The starting design was an 89-residue minibinder that laid two helices against the largely helical ESAT-6-like protein of a Lachnospiraceae bacterium.

Target: MAANLRVTPEELRKASQSFESSNRNIKTITDNIISIADELTSVWTGEASMAYCTKLKGLHDGLNNMQTKIAKQAQSLNDMAGVFENAEKENVQKSGELKKDDFV

Starting binder: DEERQRAIQEKIDRILELIKEAEEFKDEAEKKAKALLASAPDDPDARELIEEIGRTQEYFQQRQRRLLDTEKPLLEAPKRDVDDDDDDD

This is the structural model for those sequences.
């Protein structure tokens, strides 16, 4: 049975870094959206403009919420990596010898 | 007026384009998490993470839909621009 379906701490940490990188890009996009929205209010007034900008602010709140959740997901990936590392080191208590084979 | 309408449409188009880019970055992160879960299908923390990602995606899609509903009146705004309102001798 040679299917290597095990997840390593390194893979989990790389995935966490990918989440943080994506989150940074999303933050930049969110800031750009707000900047354009401010420009929009300079050329478009009235009830339709206010309704659109209200919904756009709701989207901005949703993007901020998504960034928070992605950051938590990145932290969860790091925590998972630590759990897997600790399980591997479980038998390295006070003897330099292996007590059991806890490999990733 | 035409220049103003064009400026409004251009800014809306750019906002929609940026929203699409944000979805692409989110989808990339989701793809990586799904690949990781395929490697550890019985891990409860991995399963919980997938569910959290799904809820985050649903939340964003709900907000995007509300924005699209507001844009629709712009695209279907009644064209009551009567071309004949110059009865001021």
């Amino acid at each position: 049975m040679a299917a290597n379906l095990r997840v390593t701490p390194e893979e989990l940490r790389k995935a966490s870094q990918s989440f943080e990188s994506s989150n940074r890009n999303i933050k930049t996009i969110t800031d750009n959206i707000i900047s354009i929205a401010d420009e929009l209010t300079s050329v478009w007034t009235g009830e339709a403009s206010m309704a659109y900008c209200t919904k756009l602010k709701g989207l901005h709140d949703g993007l901020n919420n998504m960034q928070t959740k992605i950051a938590k997901q990145a932290q969860s990936l790091n925590d998972m990596a630590g759990v897997f590392e600790n399980a591997e080191k479980e038998n390295v208590q006070k003897s330099g010898e292996l007590k059991k084979d806890d490999f990733v | 007026d035409e220049e103003r309408q064009r400026a409004i449409q251009e800014k809306i188009d750019r906002i929609l384009e940026l929203i699409k880019e944000a979805e692409e970055f989110k989808d990339e992160a989701e793809k990586k998490a799904k690949a990781l879960l395929a490697s550890a299908p019985d891990d409860p923390d991995a399963r919980e993470l997938i569910e959290e990602i799904g809820r985050t995606q649903e939340y964003f899609q709900q907000r995007q839909r509300r924005l699209l509903d507001t844009e629709k009146p712009l695209l279907e705004a009644p064209k009551r621009d009567v071309d004949d309102d110059d009865d001021d001798d």

Binder helix 1 ran from target V43 and W44, past I36 and I29, to F19 and V7. Helix 2 returned along target Q73, M66, L59 and Y52. All structures and binding outcomes here were computed, and none was measured. Each design was compared with the incumbent, the best one so far, and mutations always refer to the binder.

## Design 1: K32R/L36M

In helix 1, K32 grazed target S18, and L36 packed against target V7 and E11. Changing both was predicted to destabilize the complex. No reliable pose emerged, leaving the cause open.

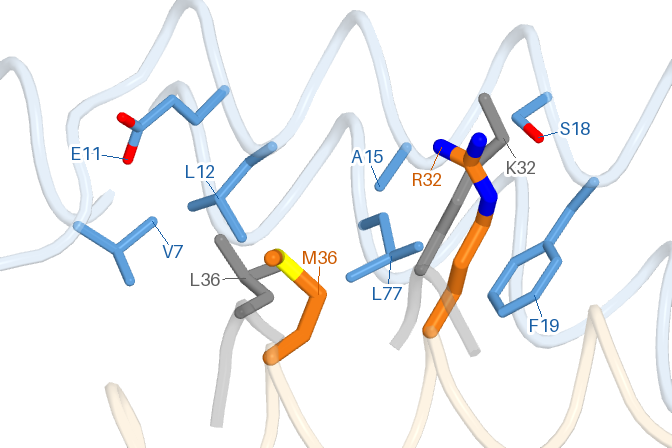
K32R/L36M near target V7, E11 and S18, with old side chains gray, new ones orange and target residues blue. In every panel, a dashed line is a polar contact in that particular model; a bond that most other predictions lack is treated as absent in the text.

## Design 2: L49F/I53V

On helix 2, L49 touched target Q73 and L77, while I53 touched target F19 and Q73. The result was a predicted loss. Enlarging one side chain and shrinking its neighbor may have spoiled the fit, but the placement was too uncertain to tell.

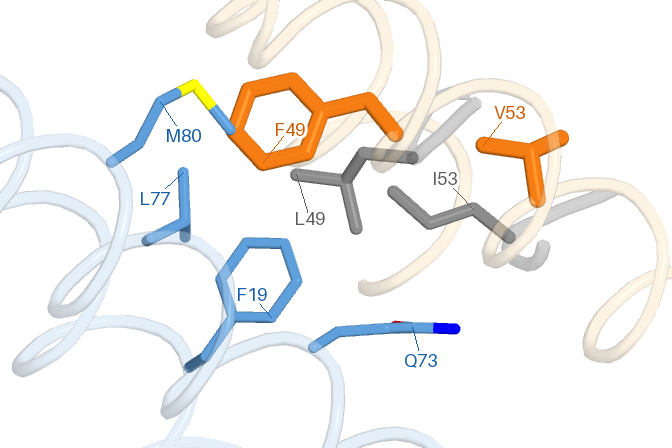
L49F/I53V with target F19, Q73 and L77.

## Design 3: A33P

A33 rested against target F19. Proline here was computed to be unfavorable. There was no dependable pose, but proline lacks a backbone amide hydrogen and probably disturbed helix 1.

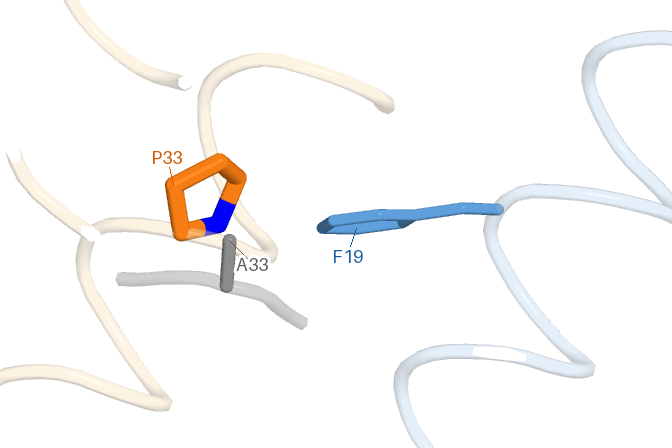
A33P beside target F19.

## Design 4: K11V/Y59S

K11 lay across target I36, L40 and V43 and formed a salt bridge with E39; Y59 covered target G62 and N65. The pair gave a predicted loss. The binder could not be placed confidently, though losing both a charge pair and an aromatic surface could account for it.

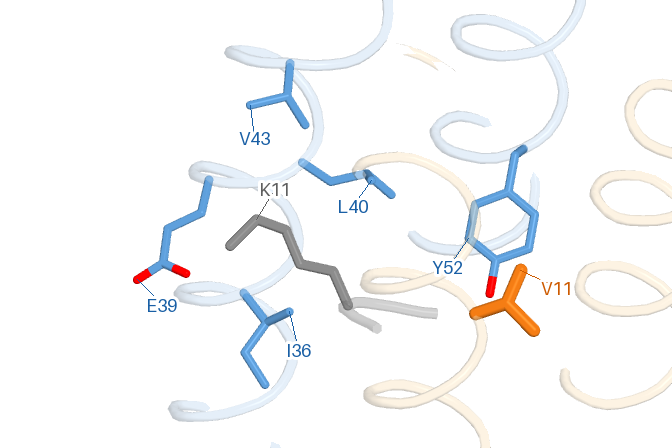
K11V with target I36, E39, L40 and V43.

## Design 5: I15V/D43E

I15 packed between target I36 and L56, while D43, in the loop, brushed target F84. These mutations were predicted to destabilize the complex. Valine may have left a gap, but without a trustworthy pose neither could be singled out.

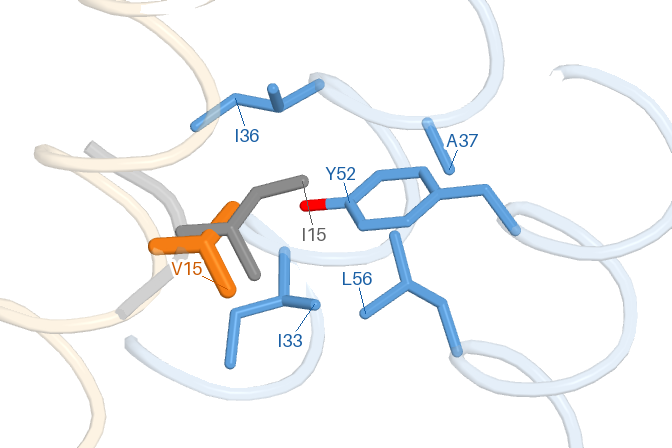
I15V near target I36 and L56.

## Design 6: K26M

K26, in helix 1, lay against target M66. Methionine was predicted to stabilize the complex, and this design became the incumbent. M26 kept that contact, probably suiting a nonpolar neighbor better than charged lysine did.

The pose also shifted. Binder K32 now hydrogen-bonded to target S18 and packed on F19, while binder A29 and A33 left F19 and binder L36 left target V7.

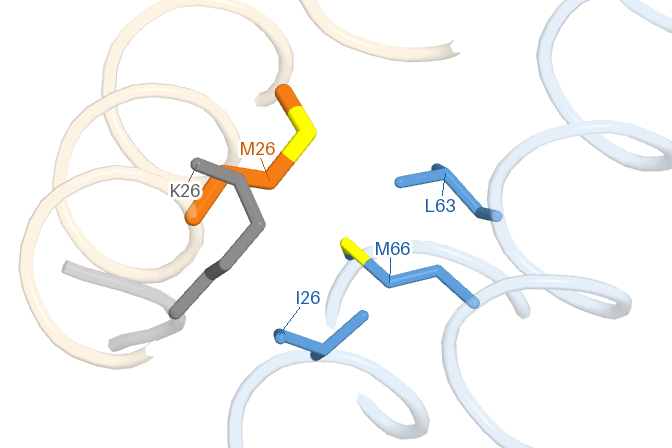
K26M with target I26, L63 and M66.

## Design 7: L74I

L74, late in helix 2, touched W44 in the target's loop. Predicted binding was essentially unchanged, and the incumbent stayed. Isoleucine also reached W44, suggesting that either shape served.

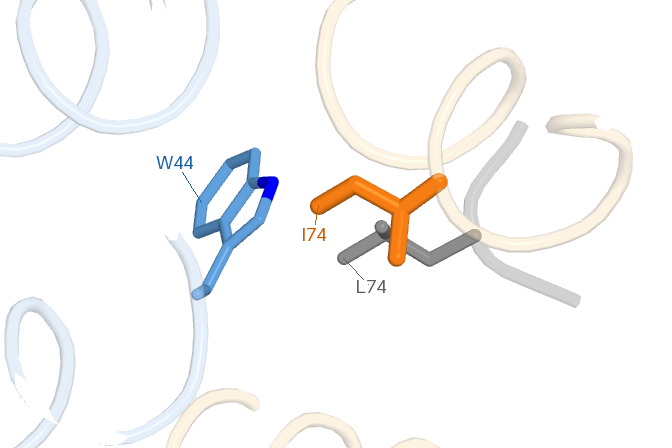
L74I beside target W44.

## Design 8: F25E/A40D

F25 packed on target N25, I26 and I29, while loop residue A40 had no steady partner. Together the mutations brought a predicted gain and were carried forward. E25 hydrogen-bonded to target N25 and still touched I26, and D40 met target N4. Binder E21 picked up target I29, and binder A22 reached target L63. Polar partners plausibly suited the target's asparagines, though neither mutation was tested alone.

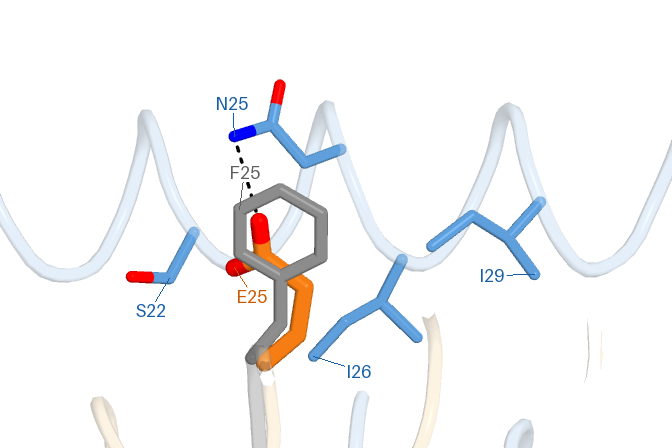
F25E with target N25, I26 and I29.

## Design 9: I8V/K32E

I8 sat against target L40, V43 and W44; K32 hydrogen-bonded to target S18 and S22 and packed on F19. The combination was computed to be unfavorable. V8 kept the same partners, whereas E32 kept its packing but lost the hydrogen bonds. Glutamate cannot donate to a backbone carbonyl as lysine can, a likely cost, although the smaller valine may also have contributed.

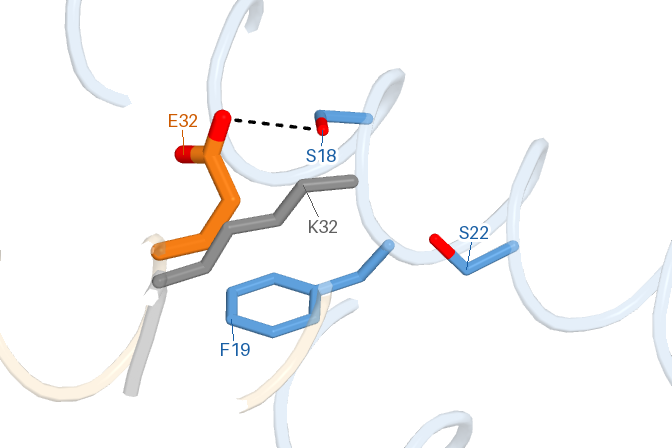
K32E with target S18, F19 and S22.

## Design 10: L18M/S39E

L18 touched target I29, N32 and I33, and S39 skimmed target A3, N4 and L5. The prediction hardly moved, so neither mutation was kept. M18 lost I29, while E39 formed a salt bridge with target R6. The effects may have cancelled, or each may have been small.

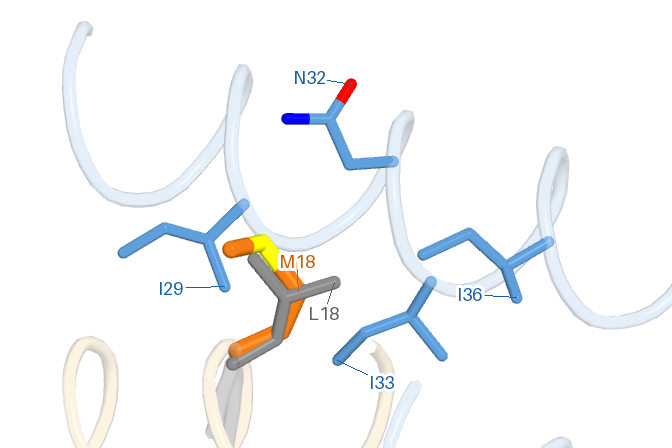
L18M near target I29, N32 and I33.

## Design 11: I8V/L49K

I8 contacted target L40, V43 and W44, while L49 now nestled among target F19, K69, I70 and Q73. A large predicted loss followed. V8 again held its contacts, but K49 left its site for target M80 and the pose shifted. A positive charge probably fitted badly in this partly nonpolar pocket beside K69.

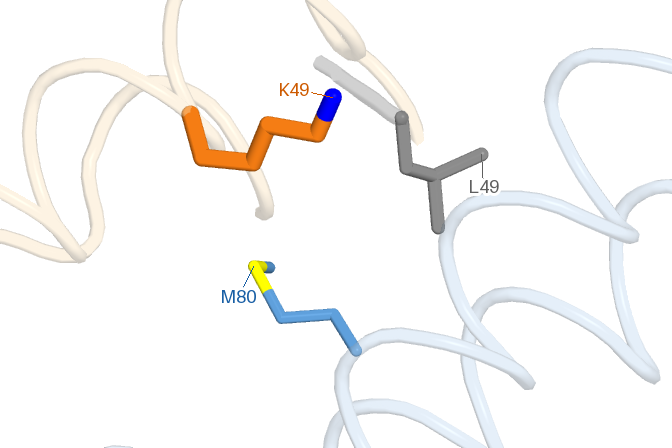
L49K with target M80.

## Design 12: R4I

R4, near the start of helix 1, packed on target V43. Isoleucine made no appreciable predicted difference and was not retained. It only grazed V43, suggesting that this edge contact contributed little.

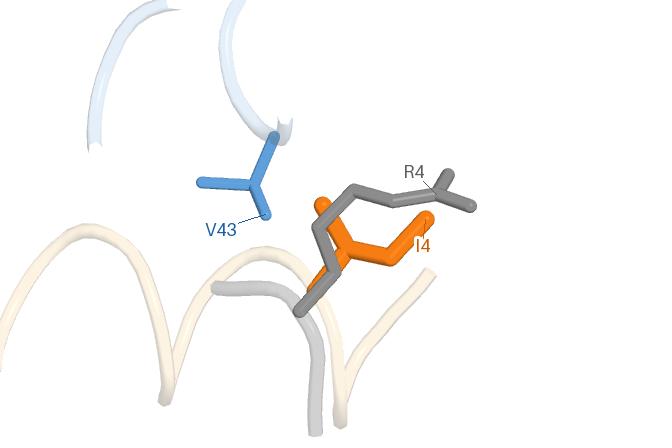
R4I beside target V43.

## Design 13: L36Y

L36 now lay against target F19, Q73 and L77. Tyrosine was predicted to destabilize the complex. Y36 kept Q73 and L77 but lost F19, and several helix 2 contacts disappeared. The rigid ring probably fitted this space less well than leucine.

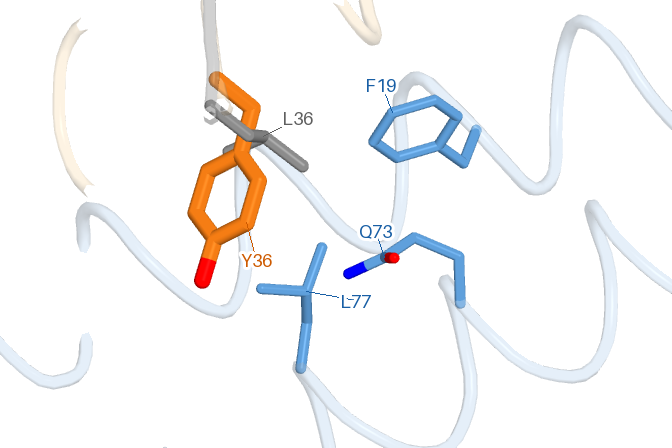
L36Y with target F19, Q73 and L77.

## Design 14: I19Y/E48Q

I19 packed on target L59, and E48 formed a salt bridge with target K69. This design was computed to be strongly unfavorable. Y19 reached target I33 and L56 as well as L59, while Q48 had no steady contact. Despite its extra partners, tyrosine may have crowded the interface, compounding the lost charge pair.

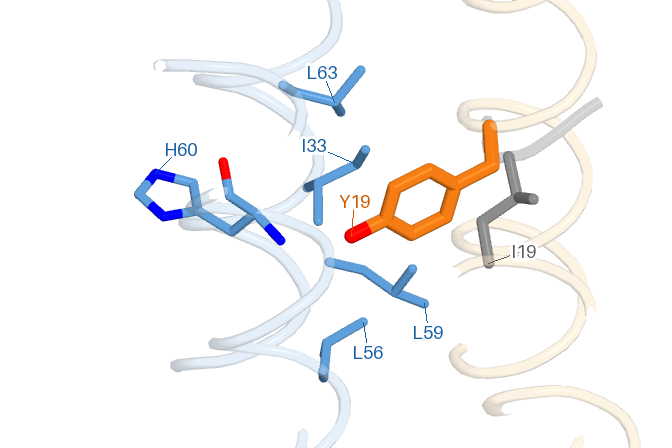
I19Y among target I33, L56 and L59.

## Design 15: R14W/T70Q

R14 rested on target I36, and T70 just reached target K55. Predicted binding stayed about level, leaving the incumbent in place. W14 still touched only I36, and Q70 had no lasting partner, so the added bulk apparently found little to do.

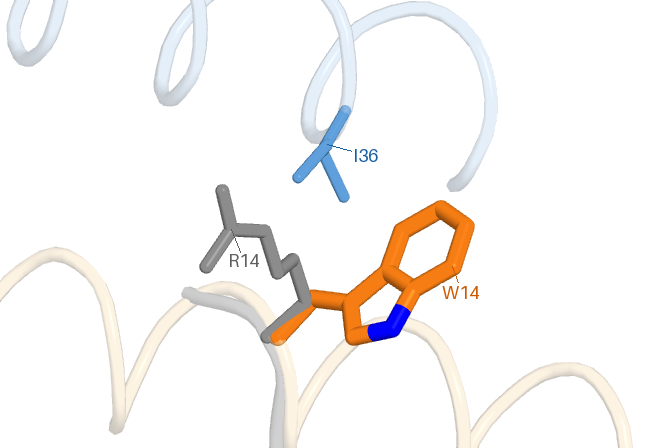
R14W beside target I36.

## Design 16: D43S/E48Q

D43 lightly touched target Q73, while E48 paired with target K69. The outcome was a predicted loss. Neither new residue held a steady contact, and binder L36 lost target F19 and Q73. Both designs containing E48Q fell behind, which pointed to the salt bridge without isolating it.

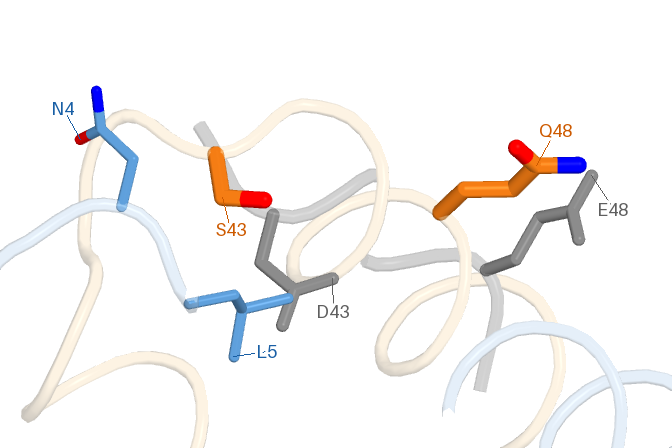
D43S/E48Q with target N4 and L5.

## Design 17: T56V/F60Y

In the middle of helix 2, T56 touched target G62, and F60 packed on target L59 and L63. The pair was predicted to stabilize the complex, making this the new incumbent. V56 packed on target M66, while Y60 kept both leucines and hydrogen-bonded to target T30. Binder E52 also gained a hydrogen bond to target N65, although some helix 1 contacts were lost. Valine likely suited the nonpolar methionine and the tyrosine hydroxyl found a partner, but their shares could not be separated.

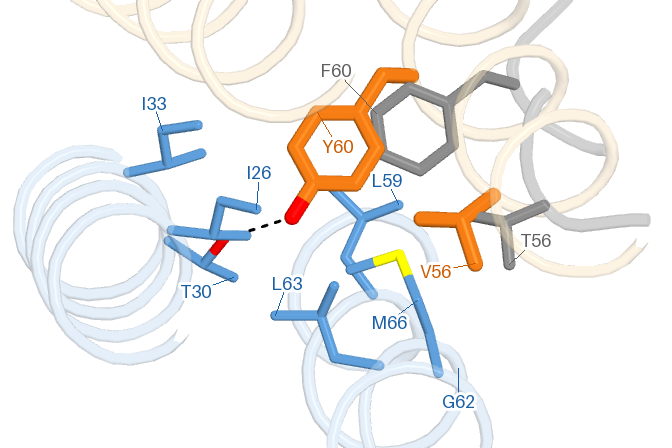
T56V/F60Y with target T30, L59, L63 and M66.

## Design 18: K11D/L74A

K11 still paired with target E39 and packed on I36, L40 and V43, while L74 touched target W44. Replacing both produced a large predicted loss. D11 put a negative charge near E39, and A74 no longer reached W44. Repulsion and lost packing probably both weighed on this end of the interface.

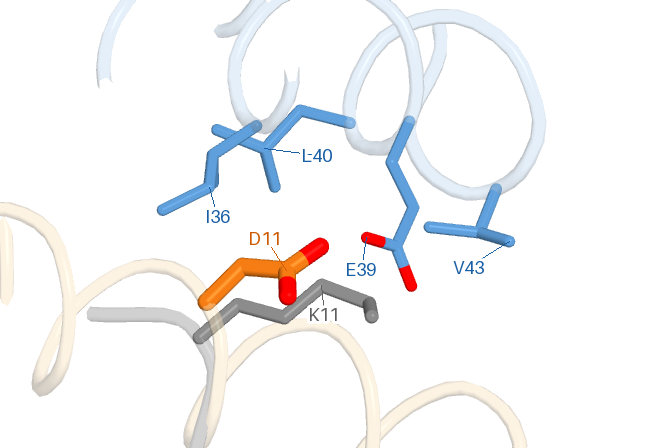
K11D with target I36, E39, L40 and V43.

## Design 19: T70E

T70, on helix 2, by now had no steady target contact. Glutamate was computed to be unfavorable. E70 found no partner either, and binder E52 lost its hydrogen bond to target N65. The local contacts did not explain the result.

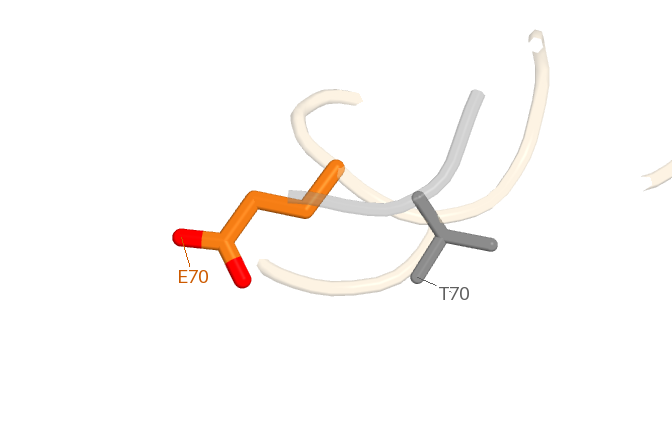
T70E, with no target residue close enough to draw.

## The resulting binder

Design 17 was the overall best, carrying F25E/K26M/A40D/T56V/F60Y. Its interface was confidently modelled, with a large predicted gain over the start.

Final binder: DEERQRAIQEKIDRILELIKEAEEEMDEAEKKAKALLASDPDDPDARELIEEIGRVQEYYQQRQRRLLDTEKPLLEAPKRDVDDDDDDD

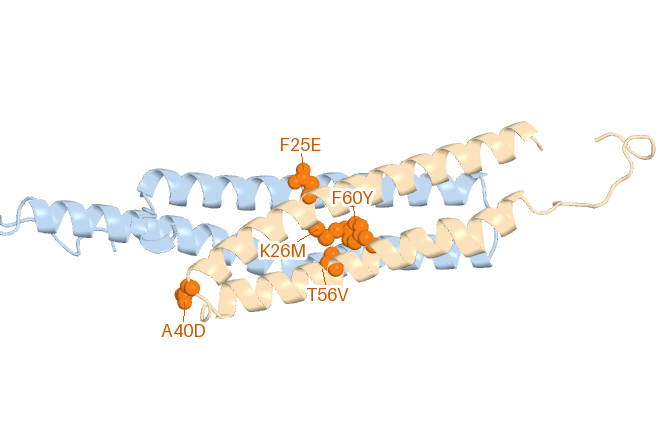
The final complex, with the target pale blue, the binder pale orange and side chains that differ from the start as orange spheres.

## What the target wanted

The predictions favored a nonpolar center: binder M26 and V56 against target M66, and binder Y60 on target L59 and L63, with its hydroxyl reaching T30. They also favored keeping leucines at binder positions 36 and 49 around target F19. Toward the other end, binder I8 and I15 covered target L40 and I36, and either leucine or isoleucine at position 74 served for target W44.

Around this packing, the predictions favored matched polar partners: binder K11 with target E39, binder E48 with target K69, binder K32 with target S18, and binder E25 with target N25. Much of this evidence came from paired mutations, so individual contributions remained uncertain.

Binder positions 4, 14 and 18 tolerated the replacements tried. The predictions argued against proline at 33, tyrosine at 36 and glutamate at 70 and, from paired mutations, against lysine at 49, tyrosine at 19 and an acidic residue at 11 or 32.